Researcher: The target is a hemerythrin-like domain-containing protein from Caulobacter: MHSEAVWRGPRPDPELSVEELADELFENHAILMDSVTDILVDVRVLAARRTAKDPIVEALATGLARLKAELAAHLGNETRLVLSRRMPGRGPGWTAVAPELRAEHDRLRQQAKALIGLATTPRHGPCTRAIAQRLERLRLDFEEDLFVEERIALPRILAVHIGA

The starting design is a 70-residue minibinder: SPFGRGLGRFLLSFSAEELAADPGLRDLVITYLASAVEGDPETFTREELEGMSAAELRRKVKERYERSQQ

Structure prediction before any mutation:
Amino acid sequence: MHSEAVWRGPRPDPELSVEELADELFENHAILMDSVTDILVDVRVLAARRTAKDPIVEALATGLARLKAELAAHLGNETRLVLSRRMPGRGPGWTAVAPELRAEHDRLRQQAKALIGLATTPRHGPCTRAIAQRLERLRLDFEEDLFVEERIALPRILAVHIGA
Amino acid sequence: SPFGRGLGRFLLSFSAEELAADPGLRDLVITYLASAVEGDPETFTREELEGMSAAELRRKVKERYERSQQ
Repeated sequence: MHSEAVWRGPRPDPELSVEELADELFENHAILMDSVTDILVDVRVLAARRTAKDPIVEALATGLARLKAELAAHLGNETRLVLSRRMPGRGPGWTAVAPELRAEHDRLRQQAKALIGLATTPRHGPCTRAIAQRLERLRLDFEEDLFVEERIALPRILAVHIGA
Repeated sequence: SPFGRGLGRFLLSFSAEELAADPGLRDLVITYLASAVEGDPETFTREELEGMSAAELRRKVKERYERSQQ
């Protein structure tokens, strides 16, 4: 059982400018997207190599594709919020968007948990246990990203106007 | 620059197919490429970018990112 009380992830350097913090946020987003994509590719390879369909492997591929699409949409929305700080006028601040973003984060957490549960169910799938371990690493990396994002990065980035 | 190396890296995490299927992501790429980058001679109008395929747009993001690695 993982809980936020035991989370010990690294914190961003407090001396980073808002622009540097945004850049680091985007880099972390790229890492998450790559991780989901790499797992999905491997699951699809596993599915393609079987002579008969394995319904758990097929469900993993479908669920990972959905997780990737929803993560992409979510991170795209965050990117628009960050970039809004360059536009005339002001986009919404952190307090205004936080409830919706947290709700999106919770939905993504639930999707990741469901995939891990699926991958740990079968008795006859040693490859799915390896996939479950990778999904658990992804879940932990996602929790670290969300902690930094919600507590540090977005509050600071969405409090300022970023010049051209 | 607010369009530093990280944004280009993030946009490259999407395939050309994903960009073609998601107008919002495609628009983010266009916005990125339309922005001037200090020290990079590349310039595009928004009209030019809107006329490109998703694959062409992705290729331009990749080229810009690779130049920034130097």

Modeller: All structures and binding outcomes here are computed, not measured.

Researcher: What is the expected effect of the binder substitutions Leu7Val/Glu18Lys?

Modeller: They are expected to diminish binding greatly compared with the starting design, our reference. In that design, Leu7 in the binder's first helix rests against target Phe26 and Leu83, while Glu18 in its second helix forms a salt bridge with target Lys68. The mutant has no reliable bound structure. Valine shortens a hydrophobic side chain and lysine puts like charges together, so either could be responsible.

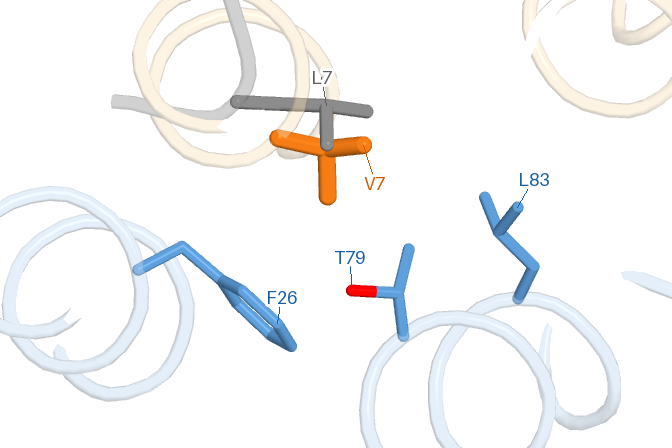
Leu7Val is shown with the old side chain in gray, the new one in orange, and target Phe26, Thr79 and Leu83 in blue. These views use one predicted model apiece and draw its polar contacts as dashes; the text counts only contacts that most of the models share.

Researcher: Give a verdict on Gly6Asn/Leu28Gln: tighter, looser or the same?

Modeller: Much looser, by prediction. The backbone of binder Gly6, in the first helix, hydrogen-bonds to target Asp23, and binder Leu28, in the third, lies against target Gly76, Thr79 and Arg80. The mutant cannot be placed with confidence. Asparagine may crowd a close backbone approach, and glutamine may be too polar for the surface that leucine covers.

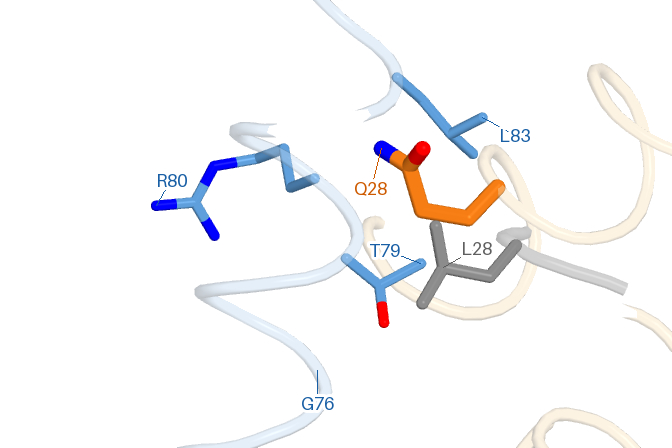
Leu28Gln is shown with target Gly76, Thr79, Arg80 and Leu83.

Researcher: If the binder carried Leu7Lys/Leu28Met, would binding get stronger?

Modeller: No, it is predicted to weaken sharply, leaving the binding mode uncertain. Lysine would bring a charge up against hydrophobic target Phe26 and Leu83, which is plausibly costly. Methionine keeps position 28 nonpolar but changes its shape, and its share of the loss is unknown.

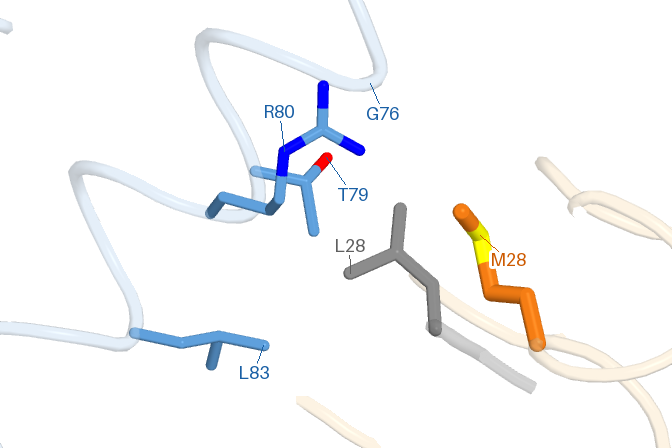
Leu28Met is shown beside target Gly76, Thr79, Arg80 and Leu83.

Researcher: I only have budget for mutants that improve binding. Does Leu7Arg/Phe10Leu qualify?

Modeller: It doesn't; computed binding falls steeply. Phe10, in the binder's first helix, nestles among target Phe26, His29, Ala30 and Leu75, sharing Phe26 with binder Leu7. No convincing complex emerges for the mutant. Removing a ring and adding a charge probably disrupts this largely nonpolar patch.

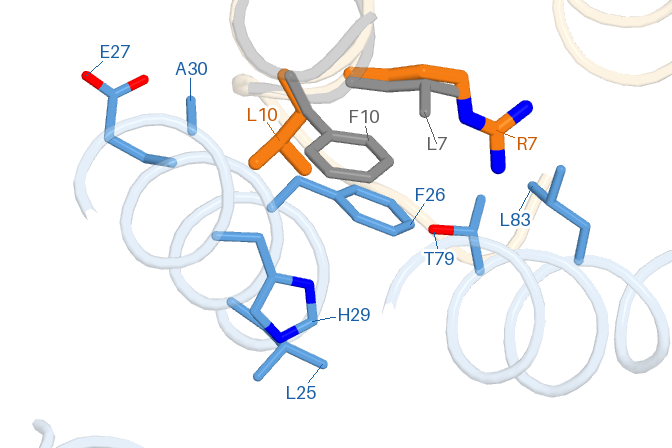
Leu7Arg/Phe10Leu is overlaid on the reference pose, with target residues including Phe26, His29, Ala30 and Leu83.

Researcher: For my report, what should I expect from Phe14Glu?

Modeller: A large drop in predicted binding. Binder Phe14, in the loop after the first helix, touches target Met33 and Ala72. With glutamate there, the binder has no dependable placement. A likely cost is holding a carboxylate beside nonpolar side chains, which cannot replace the water it sheds.

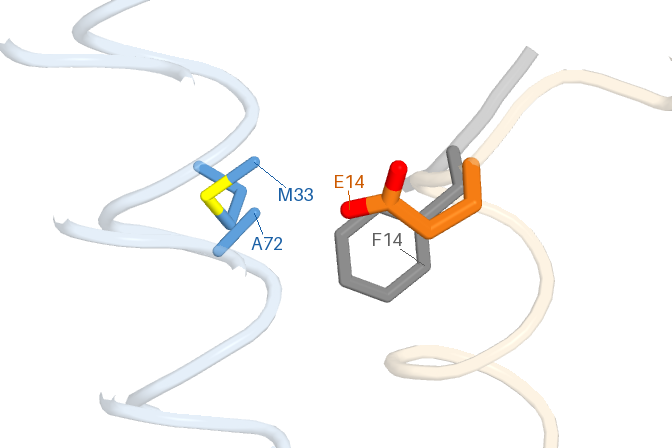
Phe14Glu is shown with target Met33 and Ala72.

Researcher: Is Phe14Ala tighter, looser or the same?

Modeller: Tighter in the prediction, and it becomes the reference. Alanine only grazes target Met33, but its neighbours adjust. Binder Phe10 trades target Ala30 for Gly76, while binder Ser13 picks up Ala30 and a backbone hydrogen bond with target Lys68. Removing the ring may let this stretch settle better. It also suggests that glutamate's problem is its charge, since the ring is dispensable.

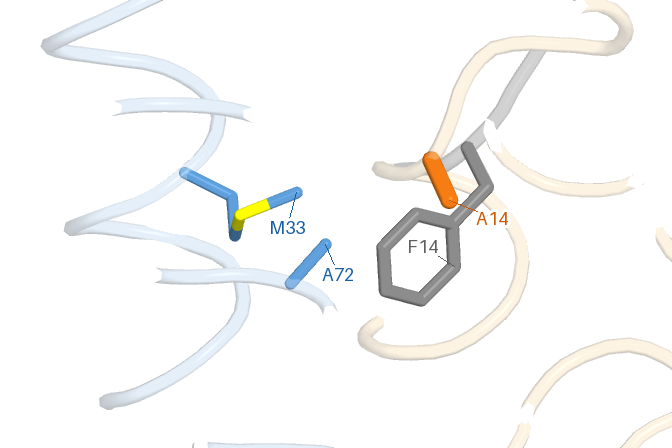
Phe14Ala is shown beside target Met33 and Ala72.

Researcher: Would adding Arg5Met/Glu18Tyr make binding stronger?

Modeller: No, modelled binding is far weaker. In the new reference, Arg5 in the binder's first helix makes a backbone hydrogen bond with target Asp23, and binder Glu18 both leans on and pairs with target Lys68. The mutant gives no trustworthy pose. Each substitution removes a charge near an oppositely charged target residue, which may explain the loss.

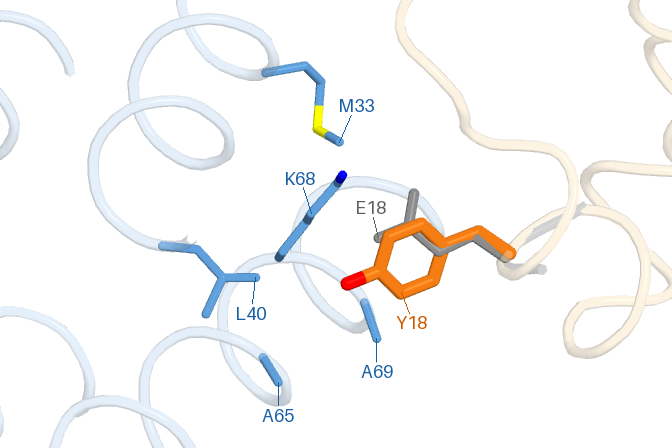
Glu18Tyr is shown with target Met33, Leu40, Ala65, Lys68 and Ala69.

Researcher: Does Gly6Phe/Leu7Val earn a place in my budget?

Modeller: It doesn't; predicted binding goes far down. Binder Gly6 and Leu7 normally meet target Asp23, Phe26 and Leu83, but the mutant's contacts cannot be assigned. A ring in place of glycine could hold the helix away from the target, and valine has less reach and favors a helix less than leucine does. Neither is tested alone.

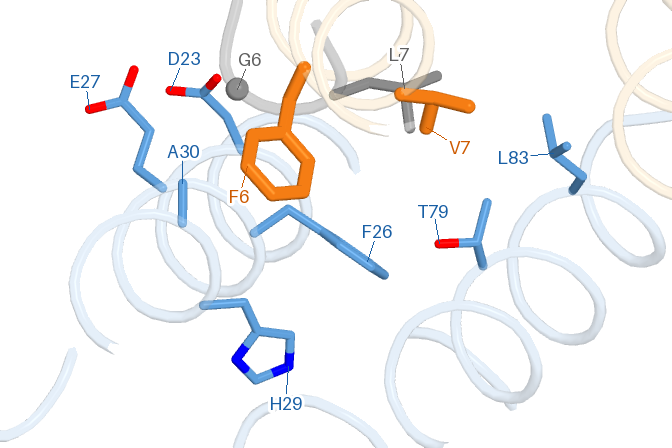
Gly6Phe/Leu7Val is shown with target residues including Asp23, Phe26, Glu27 and Leu83.

Researcher: Briefly, what is the expected effect of Gly6Trp/Gly24Gln?

Modeller: It is expected to diminish binding severely. Both binder glycines make backbone hydrogen bonds, Gly6 to target Asp23 and Gly24, in the third helix, to target Arg80. No clear binding mode remains. Every replacement of Gly6 so far accompanies a large loss, which suggests limited room, though each comes with a second substitution.

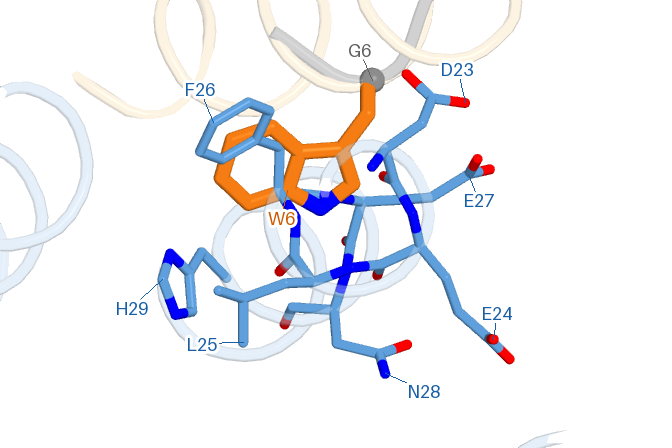
Gly6Trp is overlaid on the reference pose, beside target residues Asp23 through His29.

Researcher: What is the verdict on Phe3Met/Glu18Asp?

Modeller: Tighter, as computed, so both substitutions join Phe14Ala in the reference. In the binder's first helix, Met3 keeps phenylalanine's contacts with target Ala22, Phe26, Leu83 and Arg86, though not Val82. The shorter binder Asp18 retains the salt bridge to target Lys68, which now hydrogen-bonds with binder Ser15 instead of Ser13. Binder Phe10 also regains target Ala30. Both substitutions preserve the chemistry and may refine the fit, but their contributions cannot be separated.

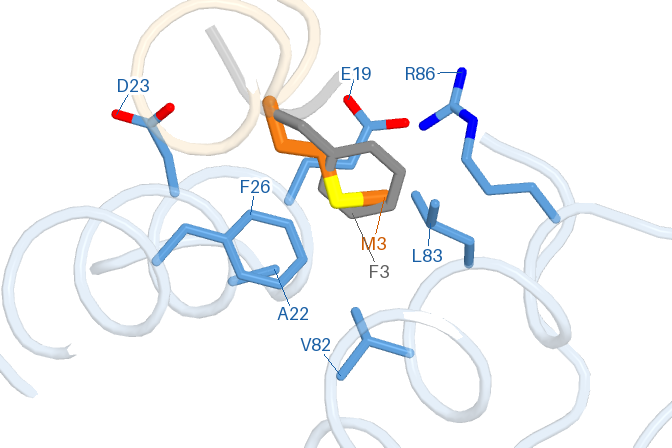
Phe3Met is shown with target residues including Ala22, Phe26, Val82, Leu83 and Arg86.

Researcher: With Arg9Lys/Gly24Ala, would the binder hold on more strongly?

Modeller: No, predicted binding stays about the same, and the reference stands. Arg9, in the binder's first helix, touches target Ala30 and forms a salt bridge with target Asp34. Lysine still touches Ala30 but pairs with target Glu27, perhaps an even exchange, while binder Phe10 loses its Ala30 contact. Binder Ala24 keeps the backbone hydrogen bond to target Arg80, so a methyl group appears to fit there.

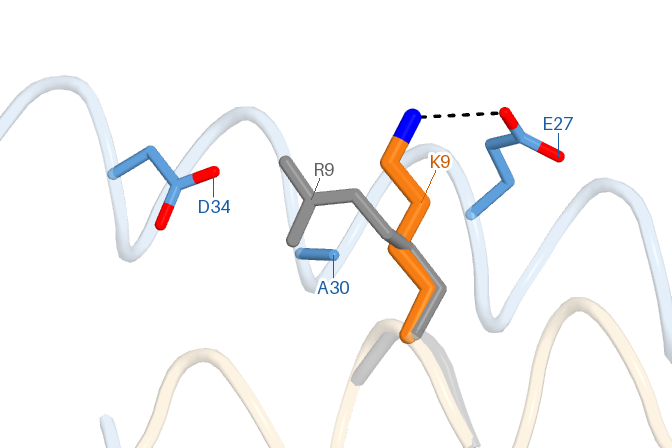
Arg9Lys is shown with target Glu27, Ala30 and Asp34.

Researcher: Does Ser13Phe qualify as an improvement?

Modeller: It doesn't; computed binding drops heavily. Ser13, late in the binder's first helix, sits against target Ala30 and Met33. Those nonpolar neighbours might seem to invite a ring, yet the mutant finds no convincing position. The space is probably too small for phenylalanine.

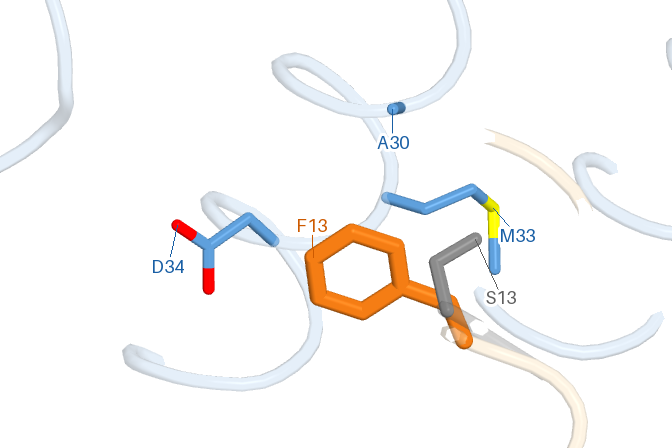
Ser13Phe is shown with target Ala30, Met33 and Asp34.

Researcher: What effect should I report for Gly4Asp/Ser15Glu?

Modeller: It is expected to enhance binding, and this mutant becomes the reference. Gly4, in the binder's first helix, only brushes target Asp23, whereas aspartate forms a salt bridge with target Arg86. In the binder's loop, Glu15 replaces serine's hydrogen bond to target Lys68 with a salt bridge. Both acids meet positive partners without disturbing other contacts, a plausible source of the gain, though neither can be credited alone.

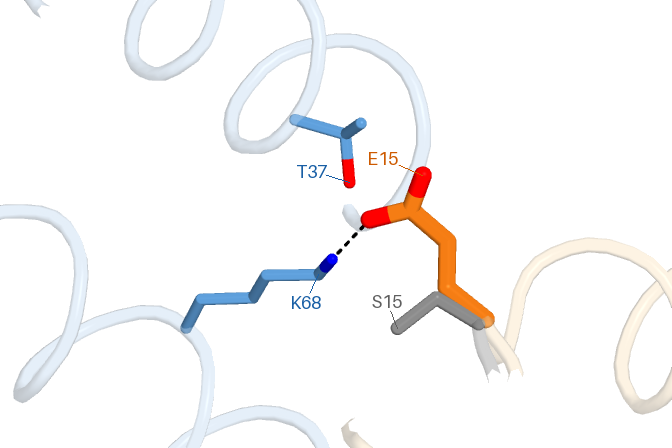
Ser15Glu is shown with target Thr37 and Lys68.

Researcher: Tighter, looser or the same for Ser1Thr/Glu15Met?

Modeller: Far looser, by prediction. At the binder's N-terminus, serine and threonine alike only skim target Glu19 and Arg86. Binder Met15 gives up the salt bridge to target Lys68 and finds no lasting partner. Binder Arg9 also loses its bridge to target Asp34, while binder Ser13 leaves target Met33 and hydrogen-bonds to Asp34. The contacts point to the missing charge at position 15, but that is an inference.

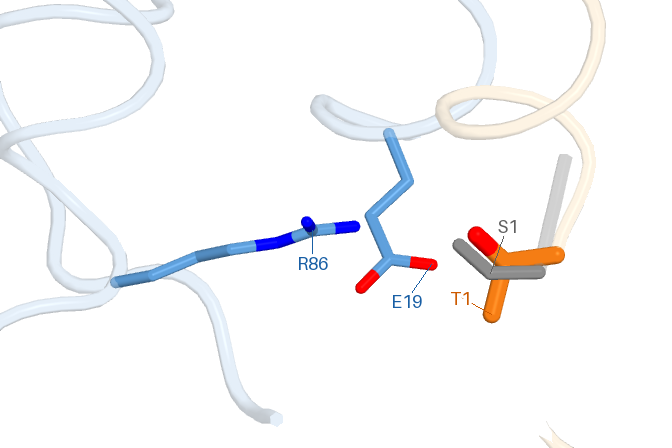
Ser1Thr is shown with target Glu19 and Arg86.

Researcher: If the binder carried Phe10Ile, would binding strengthen?

Modeller: No, it is predicted to weaken greatly. In the reference, binder Phe10 spans target Phe26, His29, Ala30, Leu75 and Gly76, and with isoleucine no reliable complex appears. Hydrophobicity alone seems insufficient. A shorter, branched side chain probably cannot fill the space of the flat ring.

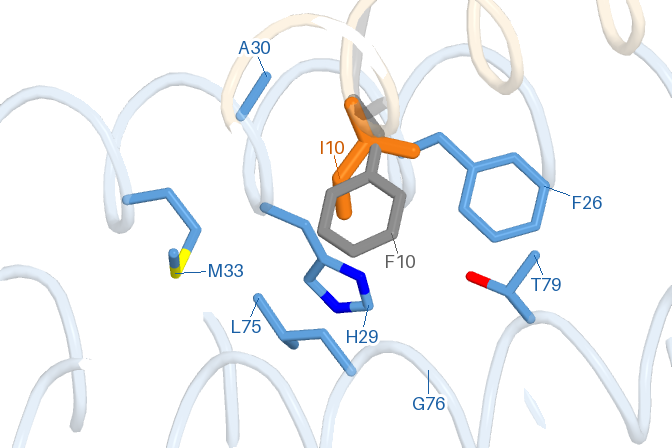
Phe10Ile is shown with target residues including Phe26, His29, Ala30, Leu75 and Gly76.

Researcher: Is Leu7Ile/Leu28Tyr worth funding for better binding?

Modeller: It isn't; modelled binding falls a long way. Binder Leu7 covers target Phe26 and Leu83, and binder Leu28 covers target Gly76 and Thr79, but the mutant's placement is unresolved. Isoleucine branches closer to the backbone and tyrosine is bulkier than leucine, so either might spoil the fit.

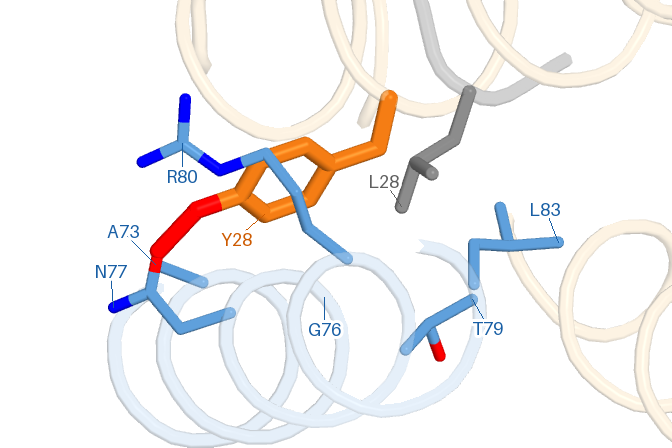
Leu28Tyr is shown with target residues including Gly76, Thr79 and Arg80.

Researcher: What is the expected effect of Leu7Tyr by itself?

Modeller: Essentially none on predicted binding, so the reference keeps leucine. Tyrosine holds on to target Phe26 and Leu83 and also reaches Thr79. Binder Pro2 and Met3 gain contacts with target Asp23 and Glu19 respectively, but binder Phe10 loses target Phe26. These changes may cancel out. Position 7 apparently has room for a ring without profiting from it.

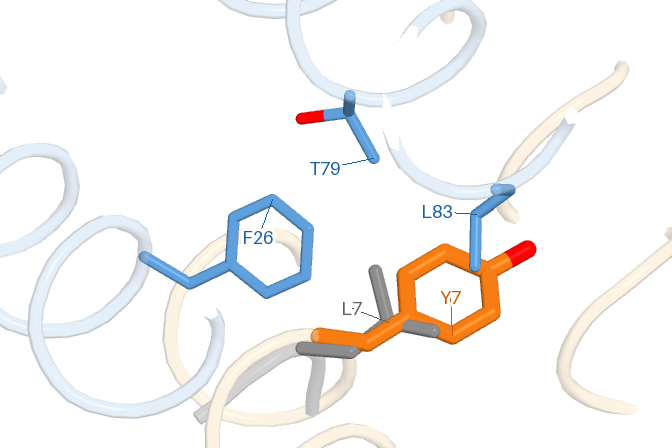
Leu7Tyr is shown with target Phe26, Thr79 and Leu83.

Researcher: Give a verdict on Ser13Val/Asp22Ile.

Modeller: Much looser in the prediction. Binder Val13 keeps serine's contacts with target Ala30 and Met33 and adds Asp34. Binder Asp22, in a loop, hardly reaches target Ala72 and Ala73, whereas isoleucine settles against them. The contacts do not explain this loss.

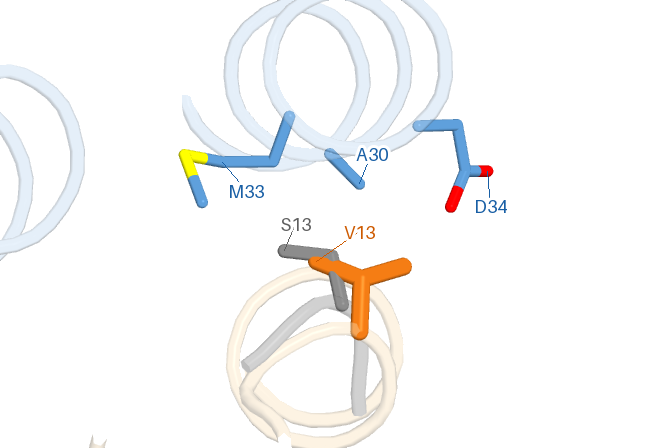
Ser13Val is shown beside target Ala30, Met33 and Asp34.

Researcher: Which design is best overall?

Modeller: The one carrying Phe3Met/Gly4Asp/Phe14Ala/Ser15Glu/Glu18Asp. It is predicted to bind far better than the starting design, with a confidently modelled interface: SPMDRGLGRFLLSAEAEDLAADPGLRDLVITYLASAVEGDPETFTREELEGMSAAELRRKVKERYERSQQ

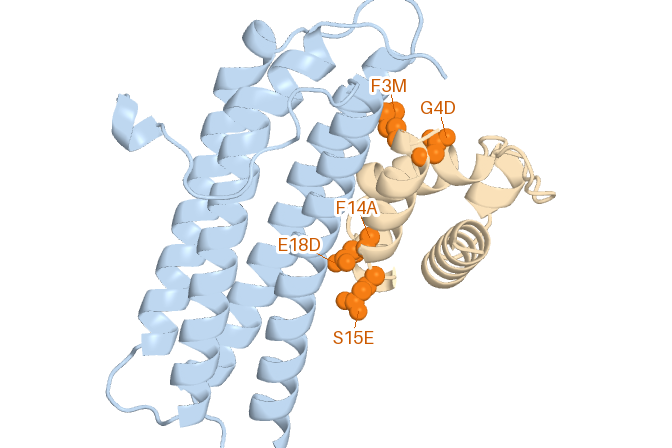
The final complex is shown with the target in pale blue, the binder in pale orange, and side chains that differ from the start as orange spheres.

Researcher: What does this target want from a binder?

Modeller: The predictions favor a hydrophobic centre around target Phe26, supplied by binder Met3, Leu7 and Phe10, with binder Leu28 against target Gly76 and Thr79. Position 10 does best with its ring, and position 7 accepts leucine or tyrosine.

Around that centre, they favor complementary charges. Binder Asp4 pairs with target Arg86, binder Glu15 and Asp18 with target Lys68, and binder Glu17 with target Arg44. Binder Arg5 and Arg9 meet target Asp23 and Asp34 respectively. Small residues are preferred elsewhere on the binder: glycine at 6, serine at 13, alanine at 14, and glycine or alanine at 24.

The clearest things to avoid are isoleucine at 10, phenylalanine at 13 and glutamate at 14, each predicted to be very costly alone. With less certainty, the paired substitutions also argue against bulk at 6, positive or beta-branched side chains at 7, replacing Leu28, and removing the negative charge at 15 or 18.